Client: Which surface of the target, the DNA mimic protein DMP19 C-terminal domain-containing protein from Kingella, does my minibinder cover?

The target sequence: MEHKIAAERVNRLFTHCLEQLEQHAATTSPRLSGAQNALLAYLRLDKIAEDEGFAMLIALGYGEELLCDQFAEQLATWGVPVLPDIVLQARGLYRELGAAIGQHGDAATVREAFPQFAVVDEWYFMECEEIFLKVYNYVRGHFDEFVGLLDFQDA

The starting binder: MTKEELLEELEETKEEVKEEFKEEIEALAKKAEEGEIDDEEIEEELEEIIFEYTRLIYKIDILMRFLKAALQR

This is the structural model for those sequences.
Amino acid sequence: MEHKIAAERVNRLFTHCLEQLEQHAATTSPRLSGAQNALLAYLRLDKIAEDEGFAMLIALGYGEELLCDQFAEQLATWGVPVLPDIVLQARGLYRELGAAIGQHGDAATVREAFPQFAVVDEWYFMECEEIFLKVYNYVRGHFDEFVGLLDFQDA
Amino acid sequence: MTKEELLEELEETKEEVKEEFKEEIEALAKKAEEGEIDDEEIEEELEEIIFEYTRLIYKIDILMRFLKAALQR
């Protein structure tokens, strides 16, 4: 598909911005609100789950942060369908298998070694487009809850 | 990259997305005119093109809104 050039540029700019957010959060400033943290968690989950899968999300060290009750509850509060259930099911797998997955590997190797995650990976793939629209519409309609997300100083 | 530079890049990228969308629609129309795909395939491919490019525009617009807000504050 010849249209991938624009998608690659959008992804690069989004990744750049997400990396700056992550660096800001790690070096401390006034803490992000619950809503802002949930949006950041969604953006990170969406990028990893879409490209690499939930086992890789755990291998990268995000299991505790992203696969938690607090994140699922916030998404449900926004009226986002399905993703809260996916997060909780993935959390169950994380509790069972997280130690065995470790913190390294590539996506293909991890996915093959831990096929238990195929169900949540397929579930997310089937639902991710509707989930995106619901998150987008919530943020757009409640922008005041999120507006300060990028208020950090430029590097 | 500063927020102003990122905003400028997003505006340029948005125009590129629109241009690619037009090119994809023109390519699909050419296939249809030449009889390379049937009506069901046209509808499916068109829906995929529209959704994909709409998603890219949504991502750009929301990021630009956050950046503009940060620059005003």

Consultant: Its two helices lie across the target's N-terminal helix, a neighboring helical face and the C-terminal tail. All structures and outcomes here are computed, not measured, and may be mistaken. Each design adds swaps to the parent sequence, meaning the best binder so far.

Client: If K3→V, E20→D and L63→I were the only differences from the parent sequence, would predicted binding stay the same?

Consultant: No, it would fall sharply. No reliable complex emerges. In the parent, binder K3 bonds to the target's tail, E20 to the backbone of target A6, and L63 rests against target F14 and C17. Any of these could be disrupted.

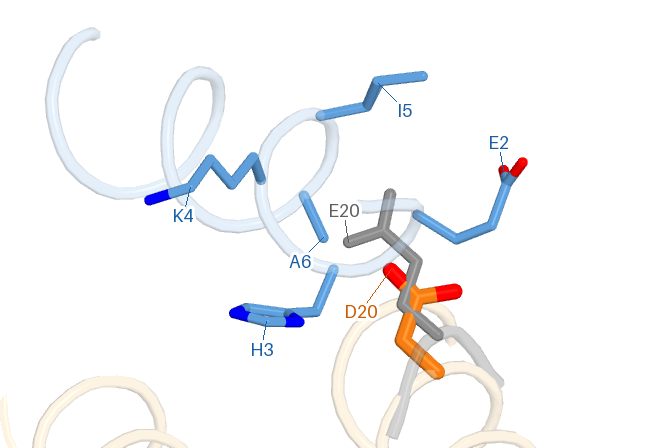
E20→D near target H3 and A6, with the old side chain gray, the new one orange and target residues blue. Only one of the repeated predictions is pictured each time, with dashes for its possible hydrogen bonds; the text follows the consensus of the predictions, so the two can differ.

Client: Does the variant with T2→H, T13→W and R65→W weaken or strengthen the modelled association?

Consultant: It weakens it greatly, leaving the binder's placement uncertain. Binder T13 and R65 normally hydrogen-bond to target R9 and the R140 backbone, respectively. Bulky tryptophans may not fit there.

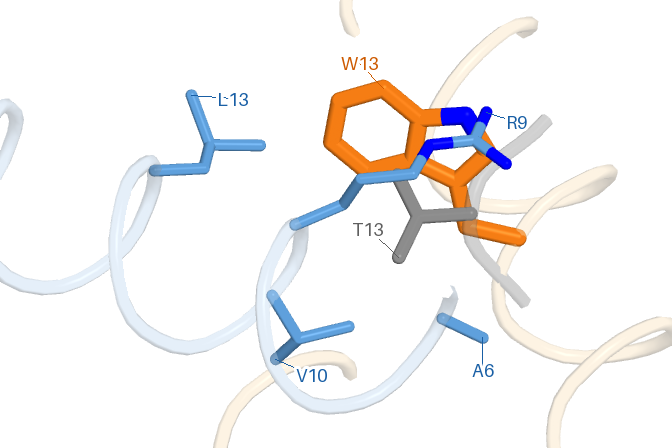
T13→W beside target R9, V10 and L13.

Client: Sort L6→Y, K59→M and R73→E into one bin: stronger binder, weaker binder or no change.

Consultant: Weaker binder, by prediction. Tyrosine moves from target L13 to hydrogen-bond with H16, and methionine keeps lysine's contacts with target V10, F14 and F132. Glutamate replaces a salt bridge to target D151 with like charges side by side, a plausible cost.

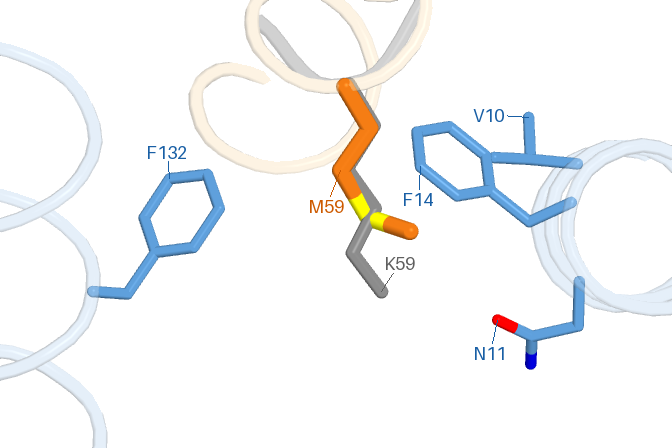
K59→M among target V10, F14 and F132.

Client: With L10→D, R55→L and R65→G, would predicted binding hold steady?

Consultant: No, it would drop steeply, with no trustworthy arrangement to inspect. Aspartate puts charge where leucine meets target L13, leucine cannot replace R55's salt bridges to target D46 and E50, and glycine tends to destabilize helices. Each could contribute.

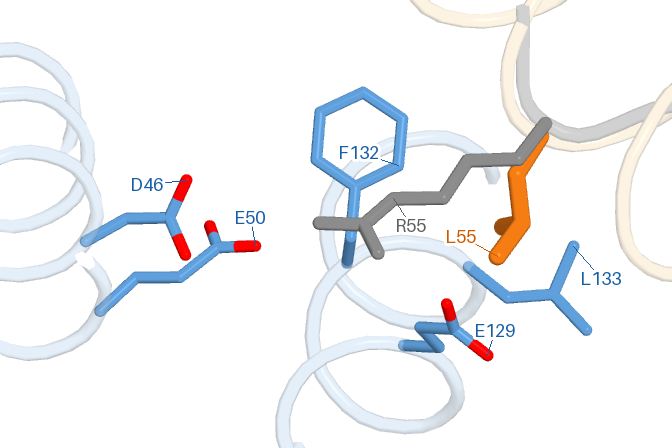
R55→L near target D46, E50 and F132.

Client: Do E9→L, Y53→S and L67→M weaken or strengthen the association?

Consultant: They weaken it markedly in the model. Leucine still touches target L13 but loses the salt bridge to R9. Serine lets go of target H3, and methionine shifts from target L150 to F152. Binder T13 also loses its hydrogen bond to target R9, so lost polar contacts may add up.

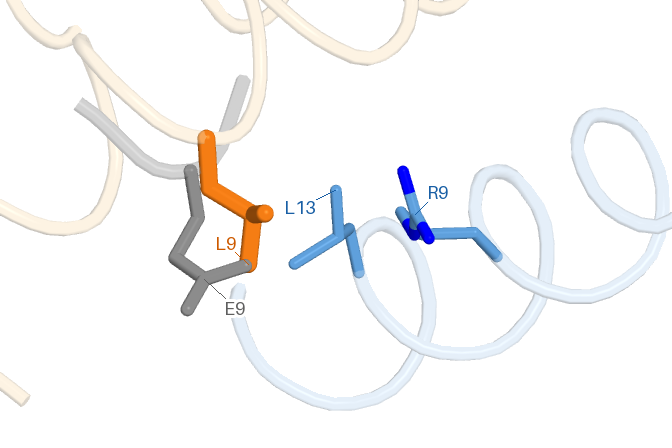
E9→L beside target R9 and L13.

Client: Which bin suits E9→D, A70→W and R73→L?

Consultant: A far weaker predicted binder, without a dependable bound structure. Tryptophan may be too large where binder A70 meets target L150. The shorter aspartate might miss target R9, and leucine cannot pair with target D151.

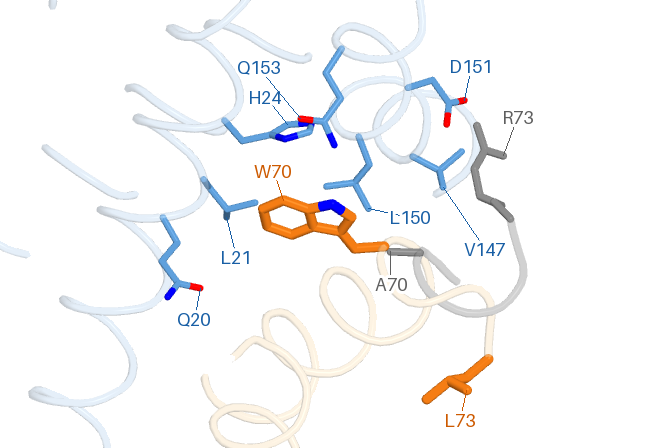
A70→W and R73→L near target L150 and D151.

Client: Would K3→L, E8→K and L67→A leave predicted binding unchanged?

Consultant: No, it would decrease greatly. Position 8 has no lasting target contact either way. Leucine loses K3's bonds to the target's tail, including the D154 salt bridge, while alanine only grazes target L150. Together they probably release the tail.

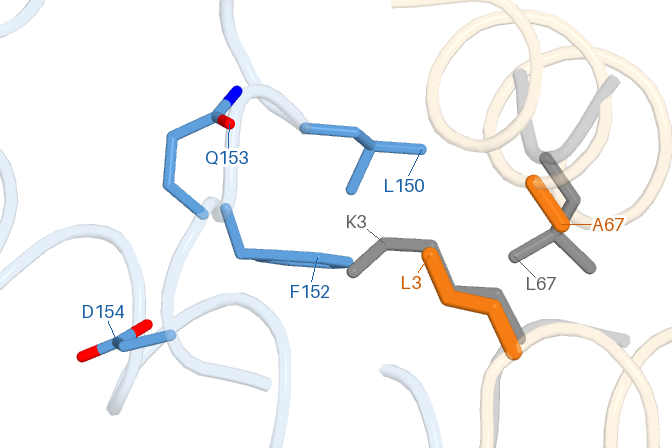
K3→L and L67→A by target L150, F152 and D154.

Client: Do M1→Y, T2→H and L63→V loosen or tighten the association?

Consultant: They are predicted to loosen it. Tyrosine adds target L13 to the H16 contact, and histidine hydrogen-bonds to target D154. Valine keeps target F14 but no longer reaches C17, which may outweigh those gains.

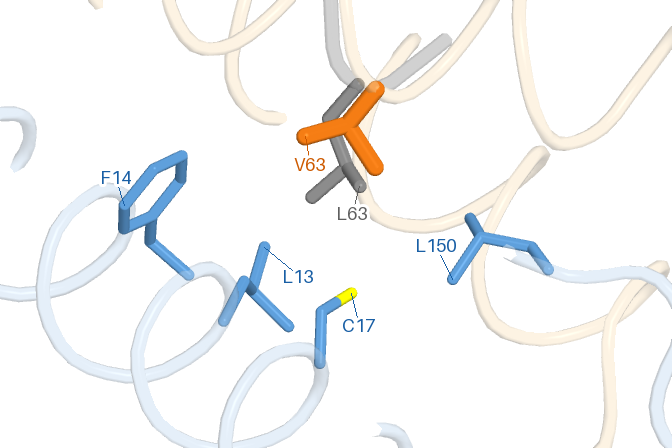
L63→V near target F14 and C17.

Client: Sort E24→Y, E52→R and L56→F: stronger, weaker or no change?

Consultant: Weaker, as modelled. Tyrosine stays against target H3 and phenylalanine against target A7 and V10, but arginine leaves H3. Binder K3 and R65 also lose hydrogen bonds to the target's backbone. The contacts point to no single cause.

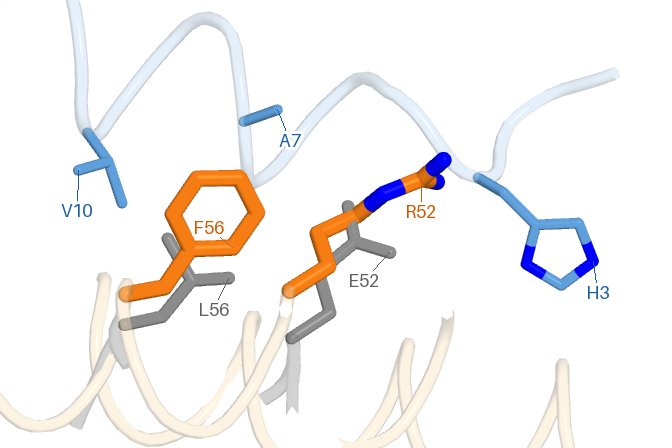
L56→F and E52→R near target H3, A7 and V10.

Client: If I introduce K3→Y, E20→S and F66→Y, does predicted binding stay level?

Consultant: No, it falls a long way, and the complex is unresolved. Binder F66 occupies a hydrophobic pocket including target L39, V139, F143 and L150, where a hydroxyl could be costly to bury. The swaps also remove the charges of binder K3 and E20, so the pocket may not be the reason.

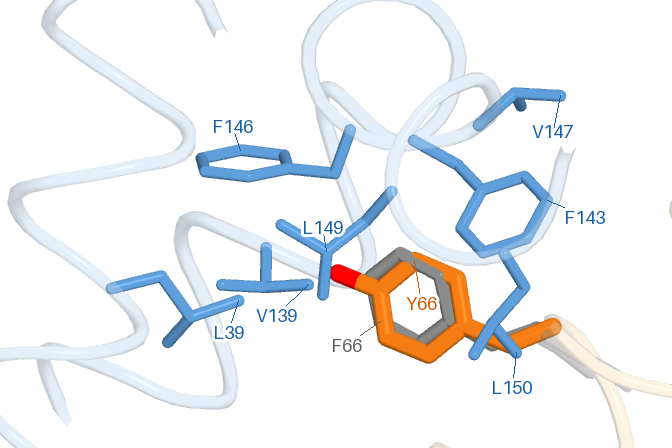
F66→Y among target L39, V139, F143 and L150.

Client: Do E20→Y, Y53→F and L63→F weaken or strengthen the association?

Consultant: Neither, as the prediction is about level. F63 keeps target F14 and C17 and also reaches L21. Y20 retains target H3 but loses the A6 backbone bond, and F53 leaves H3. Gains and losses may cancel, and the parent sequence stays.

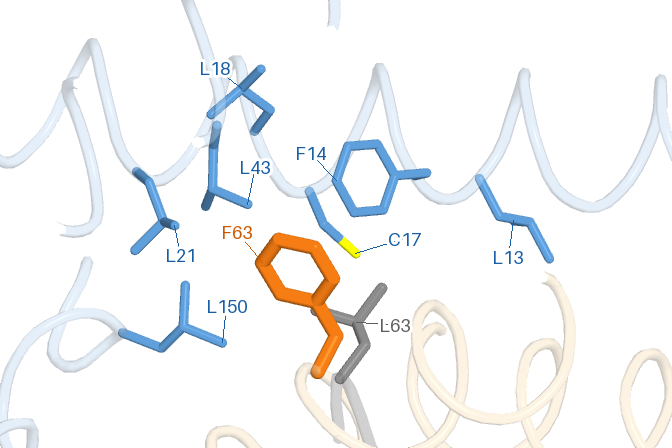
L63→F near target F14, C17 and L21.

Client: Which bin for E16→L, Y58→A and R65→M?

Consultant: Stronger binder, by prediction, and this becomes the parent sequence. Leucine trades a salt bridge with target R9 for nonpolar contact with I5 and A6. Alanine keeps target Y136 while giving up F132 and L133. Methionine loses the backbone bond to target R140 but lies against R140 and F143. A better nonpolar fit may explain the gain, though no swap is tested alone.

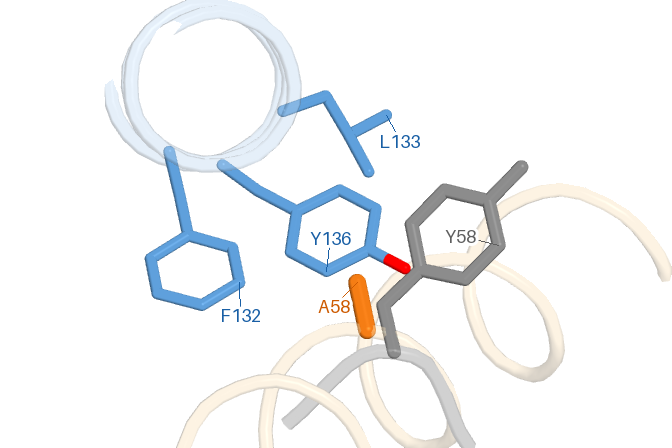
Y58→A opposite target F132, L133 and Y136.

Client: If A58→N, I62→L and R73→G were the only differences from this parent, would predicted binding remain the same?

Consultant: No, it would increase, so these carry forward too. Asparagine shifts from target Y136 to F132, and leucine keeps Y136 while exchanging V139 for F132. Glycine gives up the salt bridge to target D151, which seems dispensable here. Binder R55 gains a bridge to target D46, and K59 one to E50, so the second helix may sit better against this acidic patch.

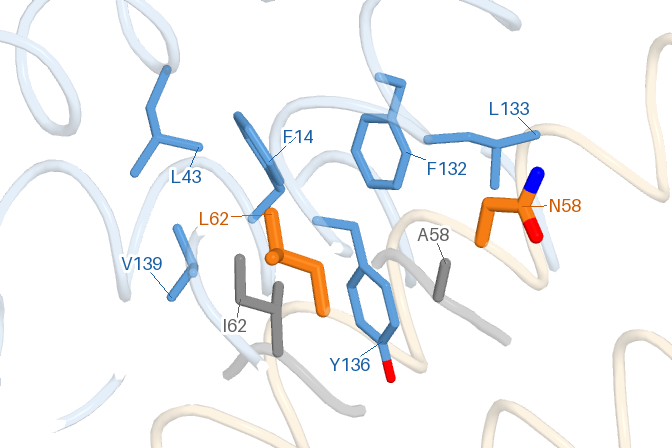
I62→L and A58→N near target F132, Y136 and V139.

Client: Do E52→Y, R55→K and N58→A weaken or strengthen the association?

Consultant: They weaken it greatly in the prediction. Tyrosine forfeits the salt bridge E52 now makes with target K4. K55 still pairs with target D46 and E50, but binder K59 loses E50. Alanine touches target F132 and Y136 and belonged to an earlier improvement, so the disturbed charge pairs seem likelier causes.

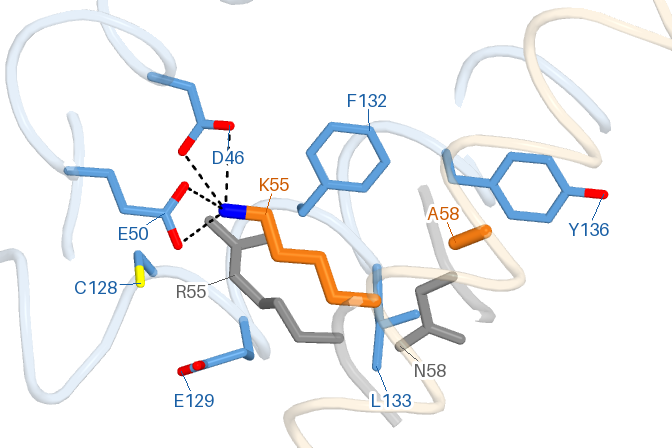
R55→K and N58→A near target D46, E50, F132 and Y136.

Client: Sort L6→V, E23→Q and L63→E into a bin.

Consultant: A much weaker predicted binder. Valine largely withdraws from target H16 and C17, and glutamine loses a marginal contact with target M1. E63 hydrogen-bonds to the backbone of target F14 but loses C17, and placing its charge in this nonpolar patch is probably costly.

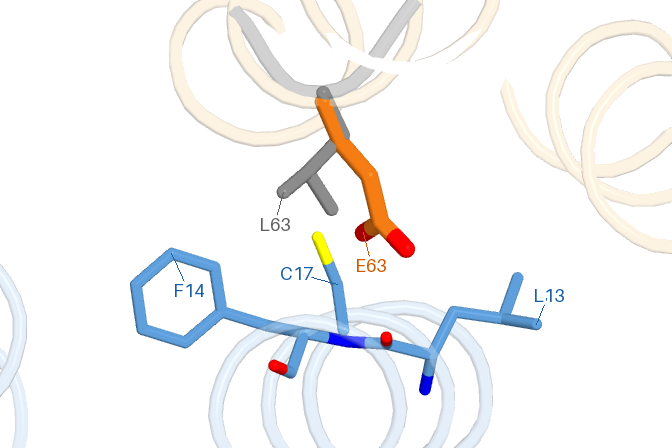
L63→E beside target L13, F14 and C17.

Client: With T2→I, R55→K and K59→Q, would predicted binding be the same?

Consultant: No, it would decrease. The binder shifts, with position 2 moving from target D154 to Q20 and binder K3 losing hydrogen bonds to the tail. K55 pairs with target E129 instead of D46 and E50, while glutamine loses target E50 and F14. Releasing the acidic patch may let the binder slide.

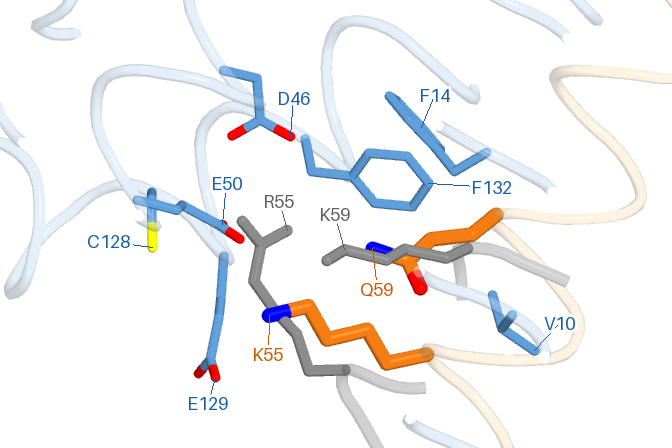
R55→K and K59→Q near target F14, D46, E50 and E129.

Client: Do E9→Y, R55→N and K59→Y weaken or strengthen the association?

Consultant: They weaken it substantially, as computed. Y9 keeps target L13 and hydrogen-bonds to R9. Y59 retains the nonpolar contacts and hydrogen-bonds to target D46 and E50, while N55 touches only target E129. Neutral hydrogen bonds appear to be poor replacements for the lost salt bridges.

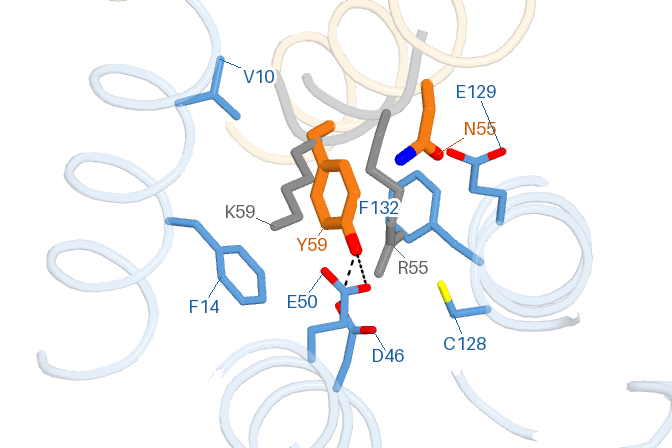
K59→Y and R55→N near target D46, E50 and F132.

Client: Which design comes out best overall?

Consultant: The one carrying E16→L, Y58→N, I62→L, R65→M and R73→G. Its predicted binding is far better than the starting binder's, and its interface is modelled with confidence.

Its sequence: MTKEELLEELEETKELVKEEFKEEIEALAKKAEEGEIDDEEIEEELEEIIFEYTRLINKIDLLMMFLKAALQG

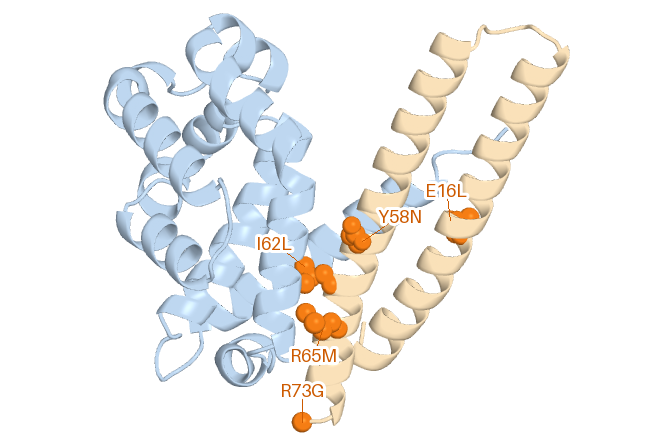
The whole final complex, with the target pale blue, the binder pale orange and side chains that differ from the start as orange spheres.

Client: What does this target want from a binder?

Consultant: The swaps come in groups, so preferences at single positions are inferences. The predictions favor positive charges toward the target's acids: binder R55 and K59 at D46 and E50, and binder K3 at D154. Every design replacing one of them fares worse, even with lysine at 55. Binder E52 supplies the opposite pairing, with target K4.

Around these, they favor a nonpolar face: binder L16 on target I5 and A6, L62 on target F132 and Y136, M65 on target R140 and F143, and F66 in the pocket by target L39 and L150. Binder position 63 suits leucine, or possibly phenylalanine, spanning target F14 and C17. Position 58 does well without a large ring, and position 73 needs no charge.

They argue against charged or β-branched side chains at binder position 63, shrinking L6 or L67, and tryptophan at 13, 65 or 70. Above all, they discourage trading away the salt bridges to target D46, E50 and D154.